Target, beta-2-microglobulin from Xenopus laevis: ESNISPPVVKVYTAEPVDFGKTNEVICYVYNYHPPRLEMRLEKNGVEIPDCKQTDPSFQHNWKYYTTKSTHVHIDKGDKVECVVSHNGNPSKKYRLDIF

Starting antibody Fv, numbered sequentially along each chain: VH: QVQLVQSGAEVKKPGASVKVSCKASGYRFRFYDINWMRQAPGQGLEWMGWILPILGLTTYADKFQGRVTFTLDTSISTAYMELSRLRSDDTAVYYCARKDILTSHNNLDYWGQGTLVTVSS VL: DVVMTQSPLSLPVTLGQPASISCRSSQSLVSYSGNNLLHWYLQKPGQSPQLLIYLASNRFSGVPDRFSGSGSGTDFTLKISRVEAEDVGVYYCMQTGQFPPTFGQGTKLEIK

Structure prediction before any mutation:
């Protein structure tokens, strides 16, 4: 009956990563249906508070996108991840690729 | 200051294609999608679709599916709209406009100046 | 597609008097977070559209406070408290609450 489309998740920064500096990290989640989705950004396993998250919006007829973003200080060795749960399923972690 | 500058007016024959450019400046190009609209003479506005620069994702209004293609050159912060198999009823002013992807506002805050495309035999 | 119906389609107004434009949608425009995804634009003669009001009631940067927006769900209103000569043009409402985005047919405001 219902068409379920799993999300595609991209995690990236506004500028190339430069250790010791603040950067804007974006988790862009798209291609999903239904619009039931939970997400958070984490640094070193700890949720980053007060991130900006958009409502689910139509990417296309019946497929949605959502963004979550924040400014984060990134040092060498840091792990930045976007954690996404779609439609009540167990969450998955998506890591920002840092050198 | 935010600007969207479009290419100049075009005259085309039926069956041809047209490619309109939209050059952005004064803001972070990759954090705004580019929407395309058109306005036939004396008529209202019609949404054609959008393209997201960071991912190259496109969405086309059903009416234009198969005839329109959106592309980018991110190195020069420029979006393109190509409309093929032109008909006389494609005569319109074509606009680009941006939408912030990091907010839930979903409005089109800044628009290009428009590009008149005339299709005549 | 969501149909956006504006009234009136033609609005002659005496300079200095108030003006009111209605926009009705065929479906609710309320987002998950409770925002009304309805925006107002002015297209002055020979110009591209410019944003006036977003999310039903928020004035865009630089828009005079004589412009105000109200409404929710399916019924929305743009008001101009005292019309000035520079307000001449065609006003459009636009919805972004449902795919695809759609515009009202426009309201032409003229000074009589």
């Amino acid at each position: 009956e219902s068409n379920i489309s799993p999300p595609v998740v991209k995690v990236y920064t506004a500028e190339p990563v430069d250790f010791g500096k603040t950067n804007e990290v974006i988790c862009y989640v798209y291609n999903y249906h239904p619009p039931r989705l939970e997400m958070r950004l984490e640094k070193n396993g700890v949720e980053i508070p007060d991130c900006k998250q958009t409502d689910p919006s139509f990417q296309h007829n019946w497929k949605y996108y959502t963004t979550k973003s924040t400014h984060v200080h990134i040092d060498k060795g840091d792990k930045v991840e976007c954690v996404v749960s779609h439609n009540g399923n167990p969450s998955k972690k998506y890591r920002l690729d840092i050198f | 200051q935010v600007q969207l500058v479009q290419s100049g007016a075009e005259v085309k024959k039926p069956g041809a294609s047209v490619k309109v450019s939209c050059k952005a400046s004064g803001y972070r190009f990759r954090f705004y999608d580019i929407n395309w609209m058109r306005q036939a003479p004396g008529q209202g506005l019609e949404w054609m679709g959008w393209i997201l620069p960071i991912l190259g994702l496109t969405t086309y209004a059903d009416k234009f599916q198969g005839r329109v293609t959106f592309t980018l050159d991110t190195s020069i912060s420029t979006a393109y709209m190509e409309l093929s198999r032109l008909r006389s009823d494609d005569t319109a002013v074509y606009y680009c406009a941006r939408k912030d992807i990091l907010t839930s506002h979903n409005n089109l805050d800044y628009w290009g100046q428009g590009t008149l495309v005339t299709v005549s035999s | 597609d969501v149909v956006m119906t504006q009234s009136p389609l033609s609005l002659p107004v005496t300079l200095g008097q108030p003006a009111s434009i209605s926009c009705r949608s065929s479906q609710s425009l309320v987002s998950y977070s409770g925002n009304n995804l309805l925006h107002w634009y002015l297209q002055k003669p020979g110009q591209s559209p410019q944003l006036l009001i977003y999310l039903a009631s928020n004035r865009f940067s630089g828009v005079p406070d004589r412009f105000s927006g109200s409404g929710s769900g399916t019924d929305f209103t743009l008001k101009i408290s005292r019309v000035e000569a520079e307000d001449v043009g065609v006003y459009y409402c636009m919805q972004t609450g449902q795919f695809p985005p759609t515009f009202g047919q426009g309201t032409k405001l003229e000074i009589k």

All structures and binding effects described here are computed, not measured.

## Variant 1

Carrying VH L52V, the binder is predicted to interact more strongly with the target than the starting design does. Leucine and valine at this CDR-H2 position both rest against target Tyr28, so the contacts do not explain the gain. This variant becomes the reference, the best design so far, on which subsequent edits are made.

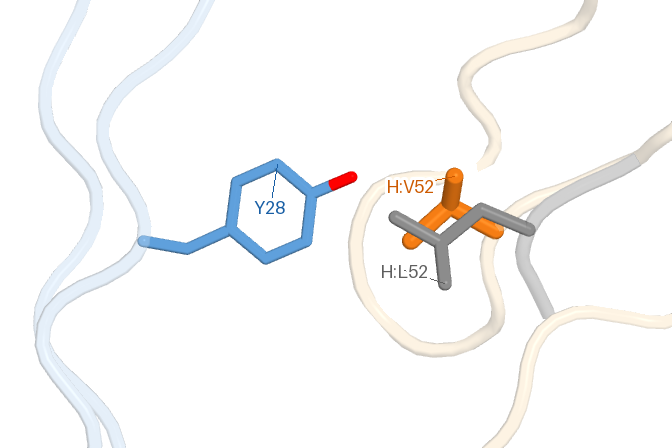
VH L52V beside target Tyr28, with the old side chain gray, the new one orange and the target blue. In every panel, a dashed line is a polar contact in that particular model; a bond that most other predictions lack is treated as absent in the text.

## Variant 2

VH D33L + T103L + S104T is modelled as a far worse binder than the reference. In CDR-H3, VH Thr104 keeps the hydrogen bond to the target Asp55 backbone and adds one to target Thr54, while VH positions 33 and 103 remain marginal contacts. Elsewhere, VH Trp50 and Val52 lose their packing on target Gln59 and Tyr28, respectively, which may outweigh the added bond.

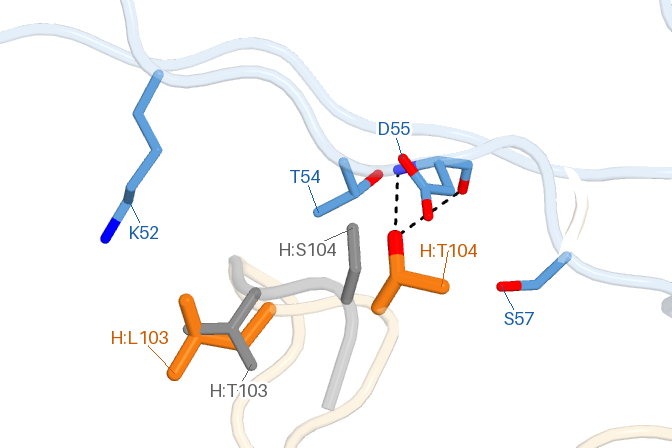
VH T103L + S104T with target Lys52, Thr54, Asp55 and Ser57.

## Variant 3

For VH L102D + T103F, the predicted change in binding is a large decrease. In the reference, VH Leu102 lies against target Ile26 and VH Thr103 grazes target Thr54. The variant cannot be placed reliably on the target. Burying a carboxylate beside a hydrophobic residue may be costly, as may the bulk of phenylalanine.

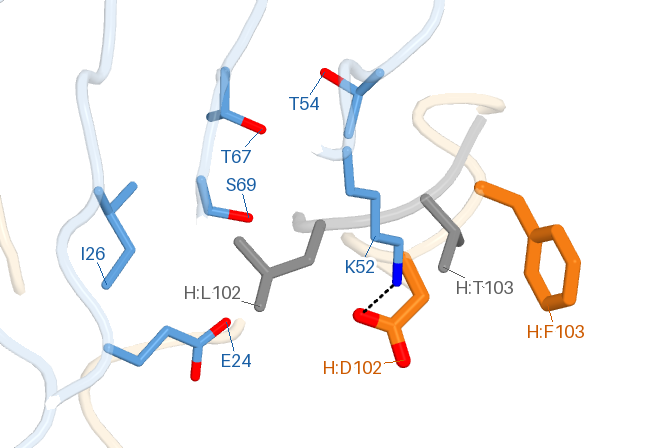
VH L102D + T103F with target Glu24, Ile26, Lys52 and Thr54.

## Variant 4

The VH L57S + L102W variant is expected to bind far less strongly. It replaces VH Leu57, which contacts target Tyr30 and Gln59, and VH Leu102, which covers target Ile26. No dependable model of the complex results. Serine plausibly gives up nonpolar contact, while tryptophan may crowd the target's strands.

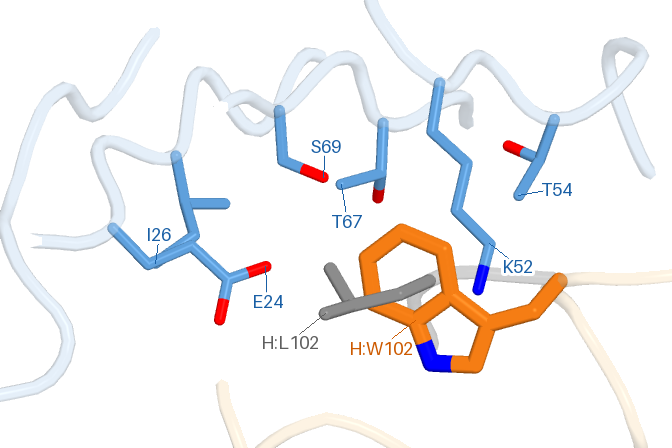
VH L102W with target Ile26, Lys52, Thr54 and Thr67.

## Variant 5

The VL F99Y edit leaves predicted affinity about unchanged and is not retained. Either ring at this CDR-L3 position sits against target Phe58, His60 and Asn61, suggesting that the hydroxyl is tolerated but adds little.

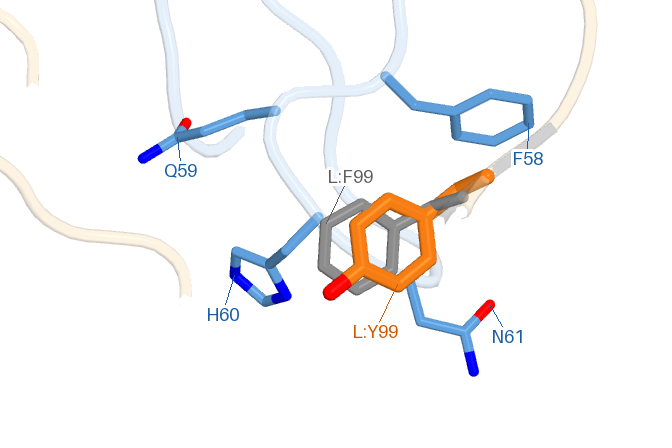
VL F99Y with target Phe58, Gln59, His60 and Asn61.

## Variant 6

With VH L102A, the modelled interaction roughly matches that of the reference, which stays in place. Packing against target Ile26 gives way to glancing contacts with that residue and its neighbors. Leucine thus appears dispensable, and its removal alone is unlikely to explain variants 3 and 4.

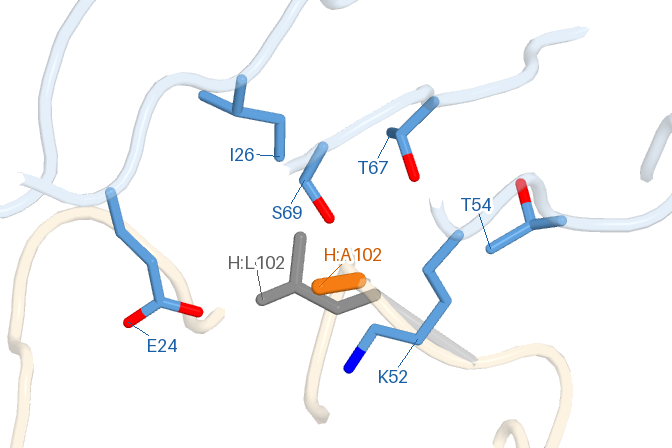
VH L102A with target Ile26, Lys52, Thr54, Thr67 and Ser69.

## Variant 7

VH V52L + S104N + H105Q is predicted to be a worse binder than the reference. VH Leu52 still meets target Tyr28. VH Asn104 keeps the bond to the target Asp55 backbone, adds one to its side chain and reaches target Thr54. VH position 105 makes no lasting contact before or after. Reversing variant 1 may contribute to the decline, but the edits are not separated.

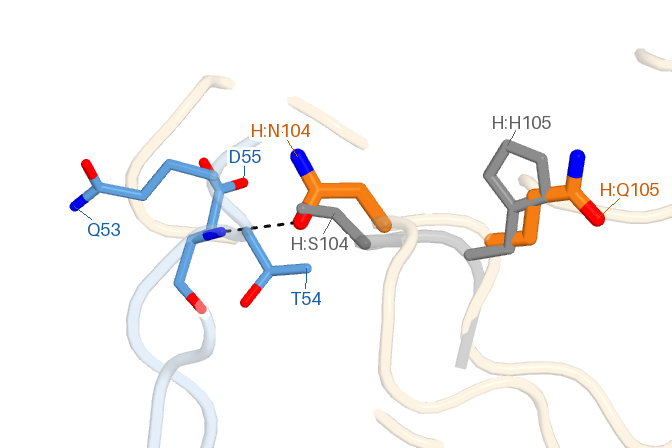
VH S104N + H105Q with target Gln53, Thr54 and Asp55.

## Variant 8

The computed effect of VH L55D + I101W is a large loss of binding. In the reference, VH Leu55 lies across target Lys10, Tyr28 and Tyr30, while VH Ile101 contacts target Ile26 and Tyr28 and bonds through its backbone to target Thr67. The variant's binding geometry is uncertain. A charge against the tyrosines, an oversized indole, or both could disrupt this patch.

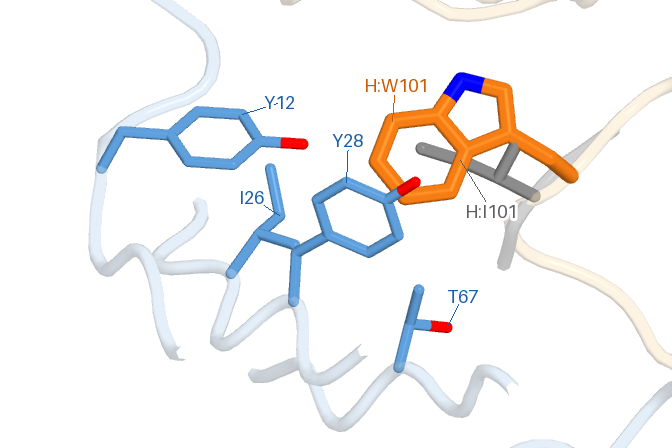
VH I101W with target Tyr12, Ile26, Tyr28 and Thr67.

## Variant 9

The VL G97S + F99G variant is expected to bind less strongly. VL position 97 only brushes target Phe58 in either form. VL Gly99 gives up the ring's packing against target Phe58, His60 and Asn61, a plausible cost despite a new hydrogen bond from VH Asp62 to target His60.

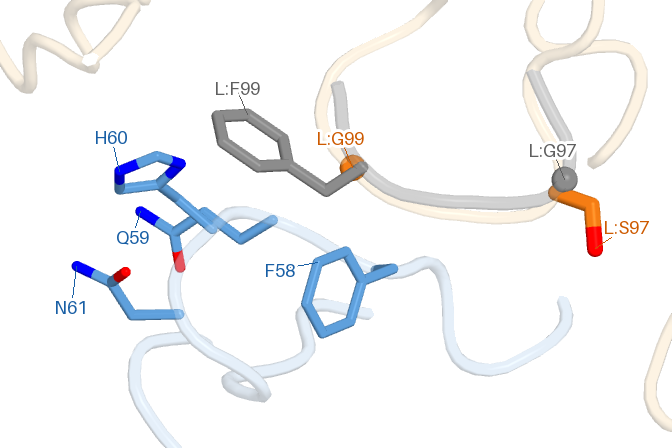
VL G97S + F99G with target Phe58, Gln59, His60 and Asn61.

## Variant 10

Together, VH F31R + VH W50T + VL F99H roughly preserve predicted affinity and are not retained. In CDR-H1, VH Arg31 trades packing on target Tyr12, Ala14 and Ile26 for a salt bridge to target Glu24, though near the like charge of target Lys52. VH Thr50 loses contact with target Gln59, and VL His99 only skims the surface. New salt bridges, including one from VH Arg28 to target Glu15, may offset the lost packing.

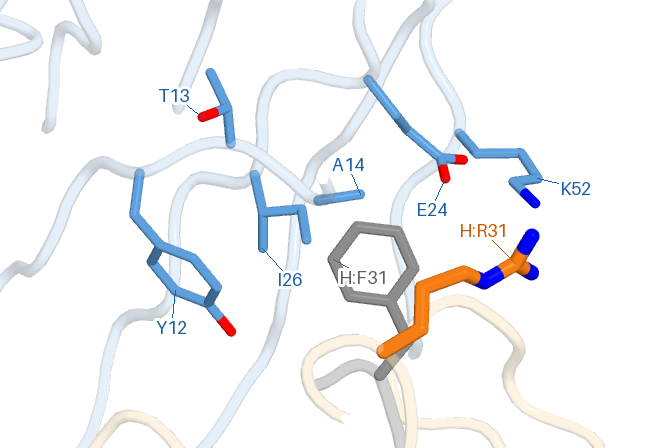
VH F31R with target Tyr12, Ala14, Glu24, Ile26 and Lys52.

## Variant 11

Carrying VH I54E + L57T + S104G, the binder forms a far weaker predicted interaction than the reference. Beforehand, VH Ile54 contacts target Tyr12, VH Leu57 contacts target Tyr30 and Gln59, and VH Ser104 bonds to the target Asp55 backbone. The new contacts cannot be assigned with confidence. More polar side chains probably suit the aromatic surface poorly, and glycine has no side chain to offer a hydrogen bond.

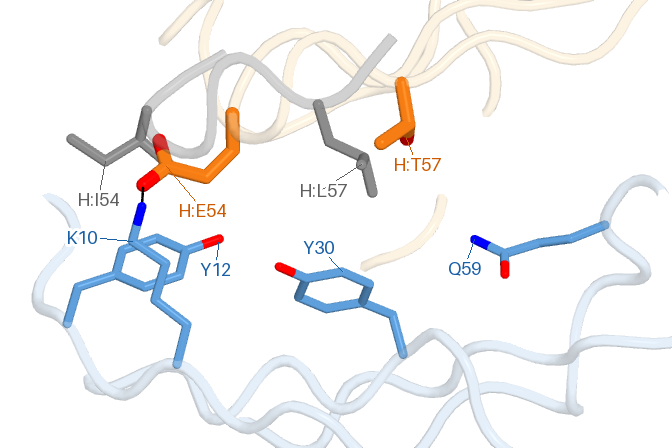
VH I54E + L57T with target Lys10, Tyr12, Tyr30 and Gln59.

## Variant 12

VH V52L + I101P + S104N is modelled as a better binder and becomes the reference. VH Leu52 stays on target Tyr28. VH Pro101 keeps the backbone bond to target Thr67 but gives up packing on target Ile26 and Tyr28. VH Asn104 retains the bond to the target Asp55 backbone and adds contact with target Thr54. Meanwhile, the VH Arg28 salt bridge moves from target Glu24 to Glu15.

Variant 7 shares two of these edits, so the difference lies in adding VH Pro101, keeping VH His105, or both. Proline may help by stiffening CDR-H3 in a suitable shape.

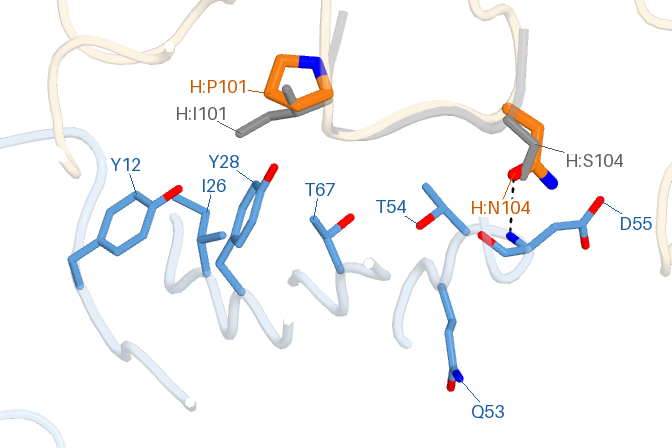
VH I101P + S104N with target Ile26, Tyr28, Thr54, Asp55 and Thr67.

## Variant 13

For VH F31L + N106R, the predicted change in binding is a slight increase, and both edits enter the reference. VH Leu31 keeps contact with target Ala14 but loses target Tyr12. Whereas VH Asn106 scarcely reaches target Ser57, the longer arginine lies against it and hydrogen-bonds to both it and the target Pro56 backbone. These gains may narrowly outweigh the losses, which include the bond from VH Pro101 to target Thr67.

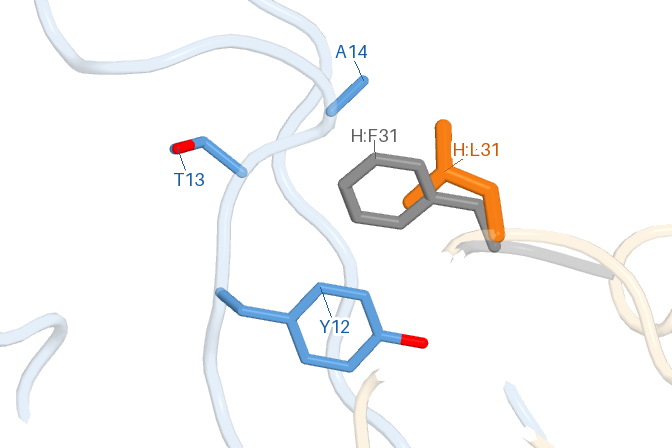
VH F31L with target Tyr12, Thr13 and Ala14.

## Variant 14

The VH L31V variant is expected to bind about as strongly as the reference and is not retained. Valine keeps contact with target Ala14 and adds target Ile26, but VH Arg28 loses its salt bridge to target Glu15 and VL Phe99 loses some packing. The changes may cancel.

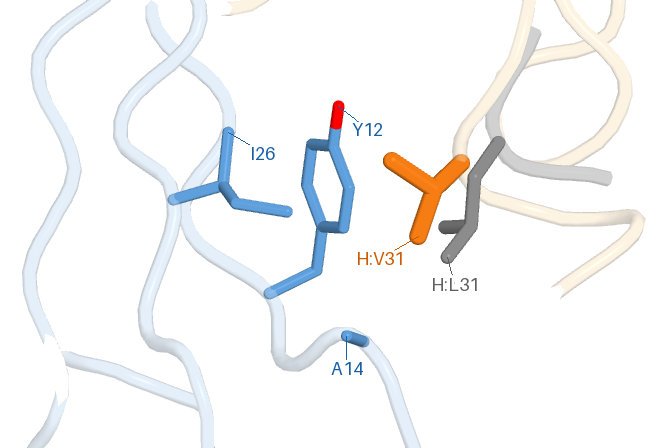
VH L31V with target Tyr12, Ala14 and Ile26.

## Variant 15

The edits VH R28H + VH L31I + VL F99L compromise predicted affinity. VH His28 touches target Glu15 without arginine's salt bridge, and VL Leu99 keeps target Phe58 and Gln59 but loses target His60. VH Ile31 adds contact with target Ile26, apparently too little to compensate.

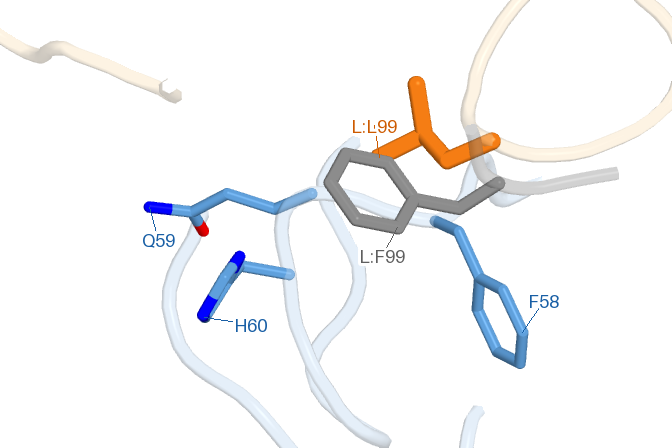
VL F99L with target Phe58, Gln59 and His60.

## Final design and target preferences

Variant 13 ranks highest and is predicted to bind far better than the start. It carries VH F31L + I101P + S104N + N106R, with VH position 52 back at leucine.

Final sequence: VH: QVQLVQSGAEVKKPGASVKVSCKASGYRFRLYDINWMRQAPGQGLEWMGWILPILGLTTYADKFQGRVTFTLDTSISTAYMELSRLRSDDTAVYYCARKDPLTNHRNLDYWGQGTLVTVSS VL: DVVMTQSPLSLPVTLGQPASISCRSSQSLVSYSGNNLLHWYLQKPGQSPQLLIYLASNRFSGVPDRFSGSGSGTDFTLKISRVEAEDVGVYYCMQTGQFPPTFGQGTKLEIK

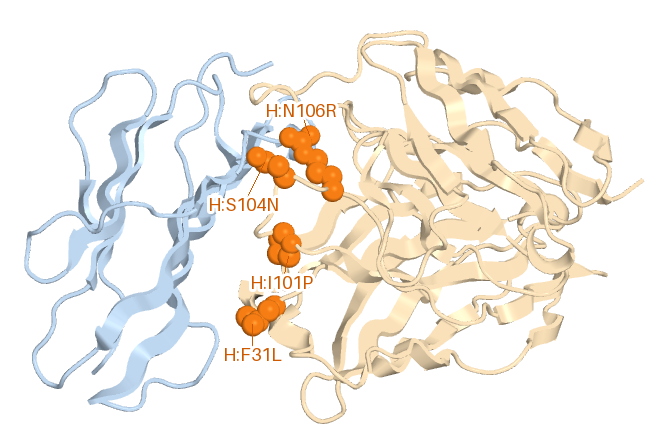
The final complex, with the target pale blue, the binder pale orange and side chains that differ from the start as orange spheres.

The predictions favor aliphatic side chains at VH positions 52, 54, 55 and 57, covering target Tyr12, Tyr28 and Tyr30. Target Asp55 to Ser57 instead takes hydrogen-bonding partners: VH Asn104 and Arg106, and the unvaried VL Ser31 and Ser33. VH Pro101, Asn104 and Arg106 are supported only in combination with other edits.

Around this core, the models favor phenylalanine or tyrosine at VL position 99 against target Phe58 and His60, and arginine at VH position 28 near target Glu15 or Glu24. VH position 31 tolerates several side chains, and VH position 102 accepts leucine or alanine.

The combinations to avoid, on these predictions, put acidic or small polar residues on the tyrosine patch, tryptophan at VH position 101 or 102, aspartate at VH position 102, or bulky hydrophobic residues at VH position 103, although none of these edits is assessed alone.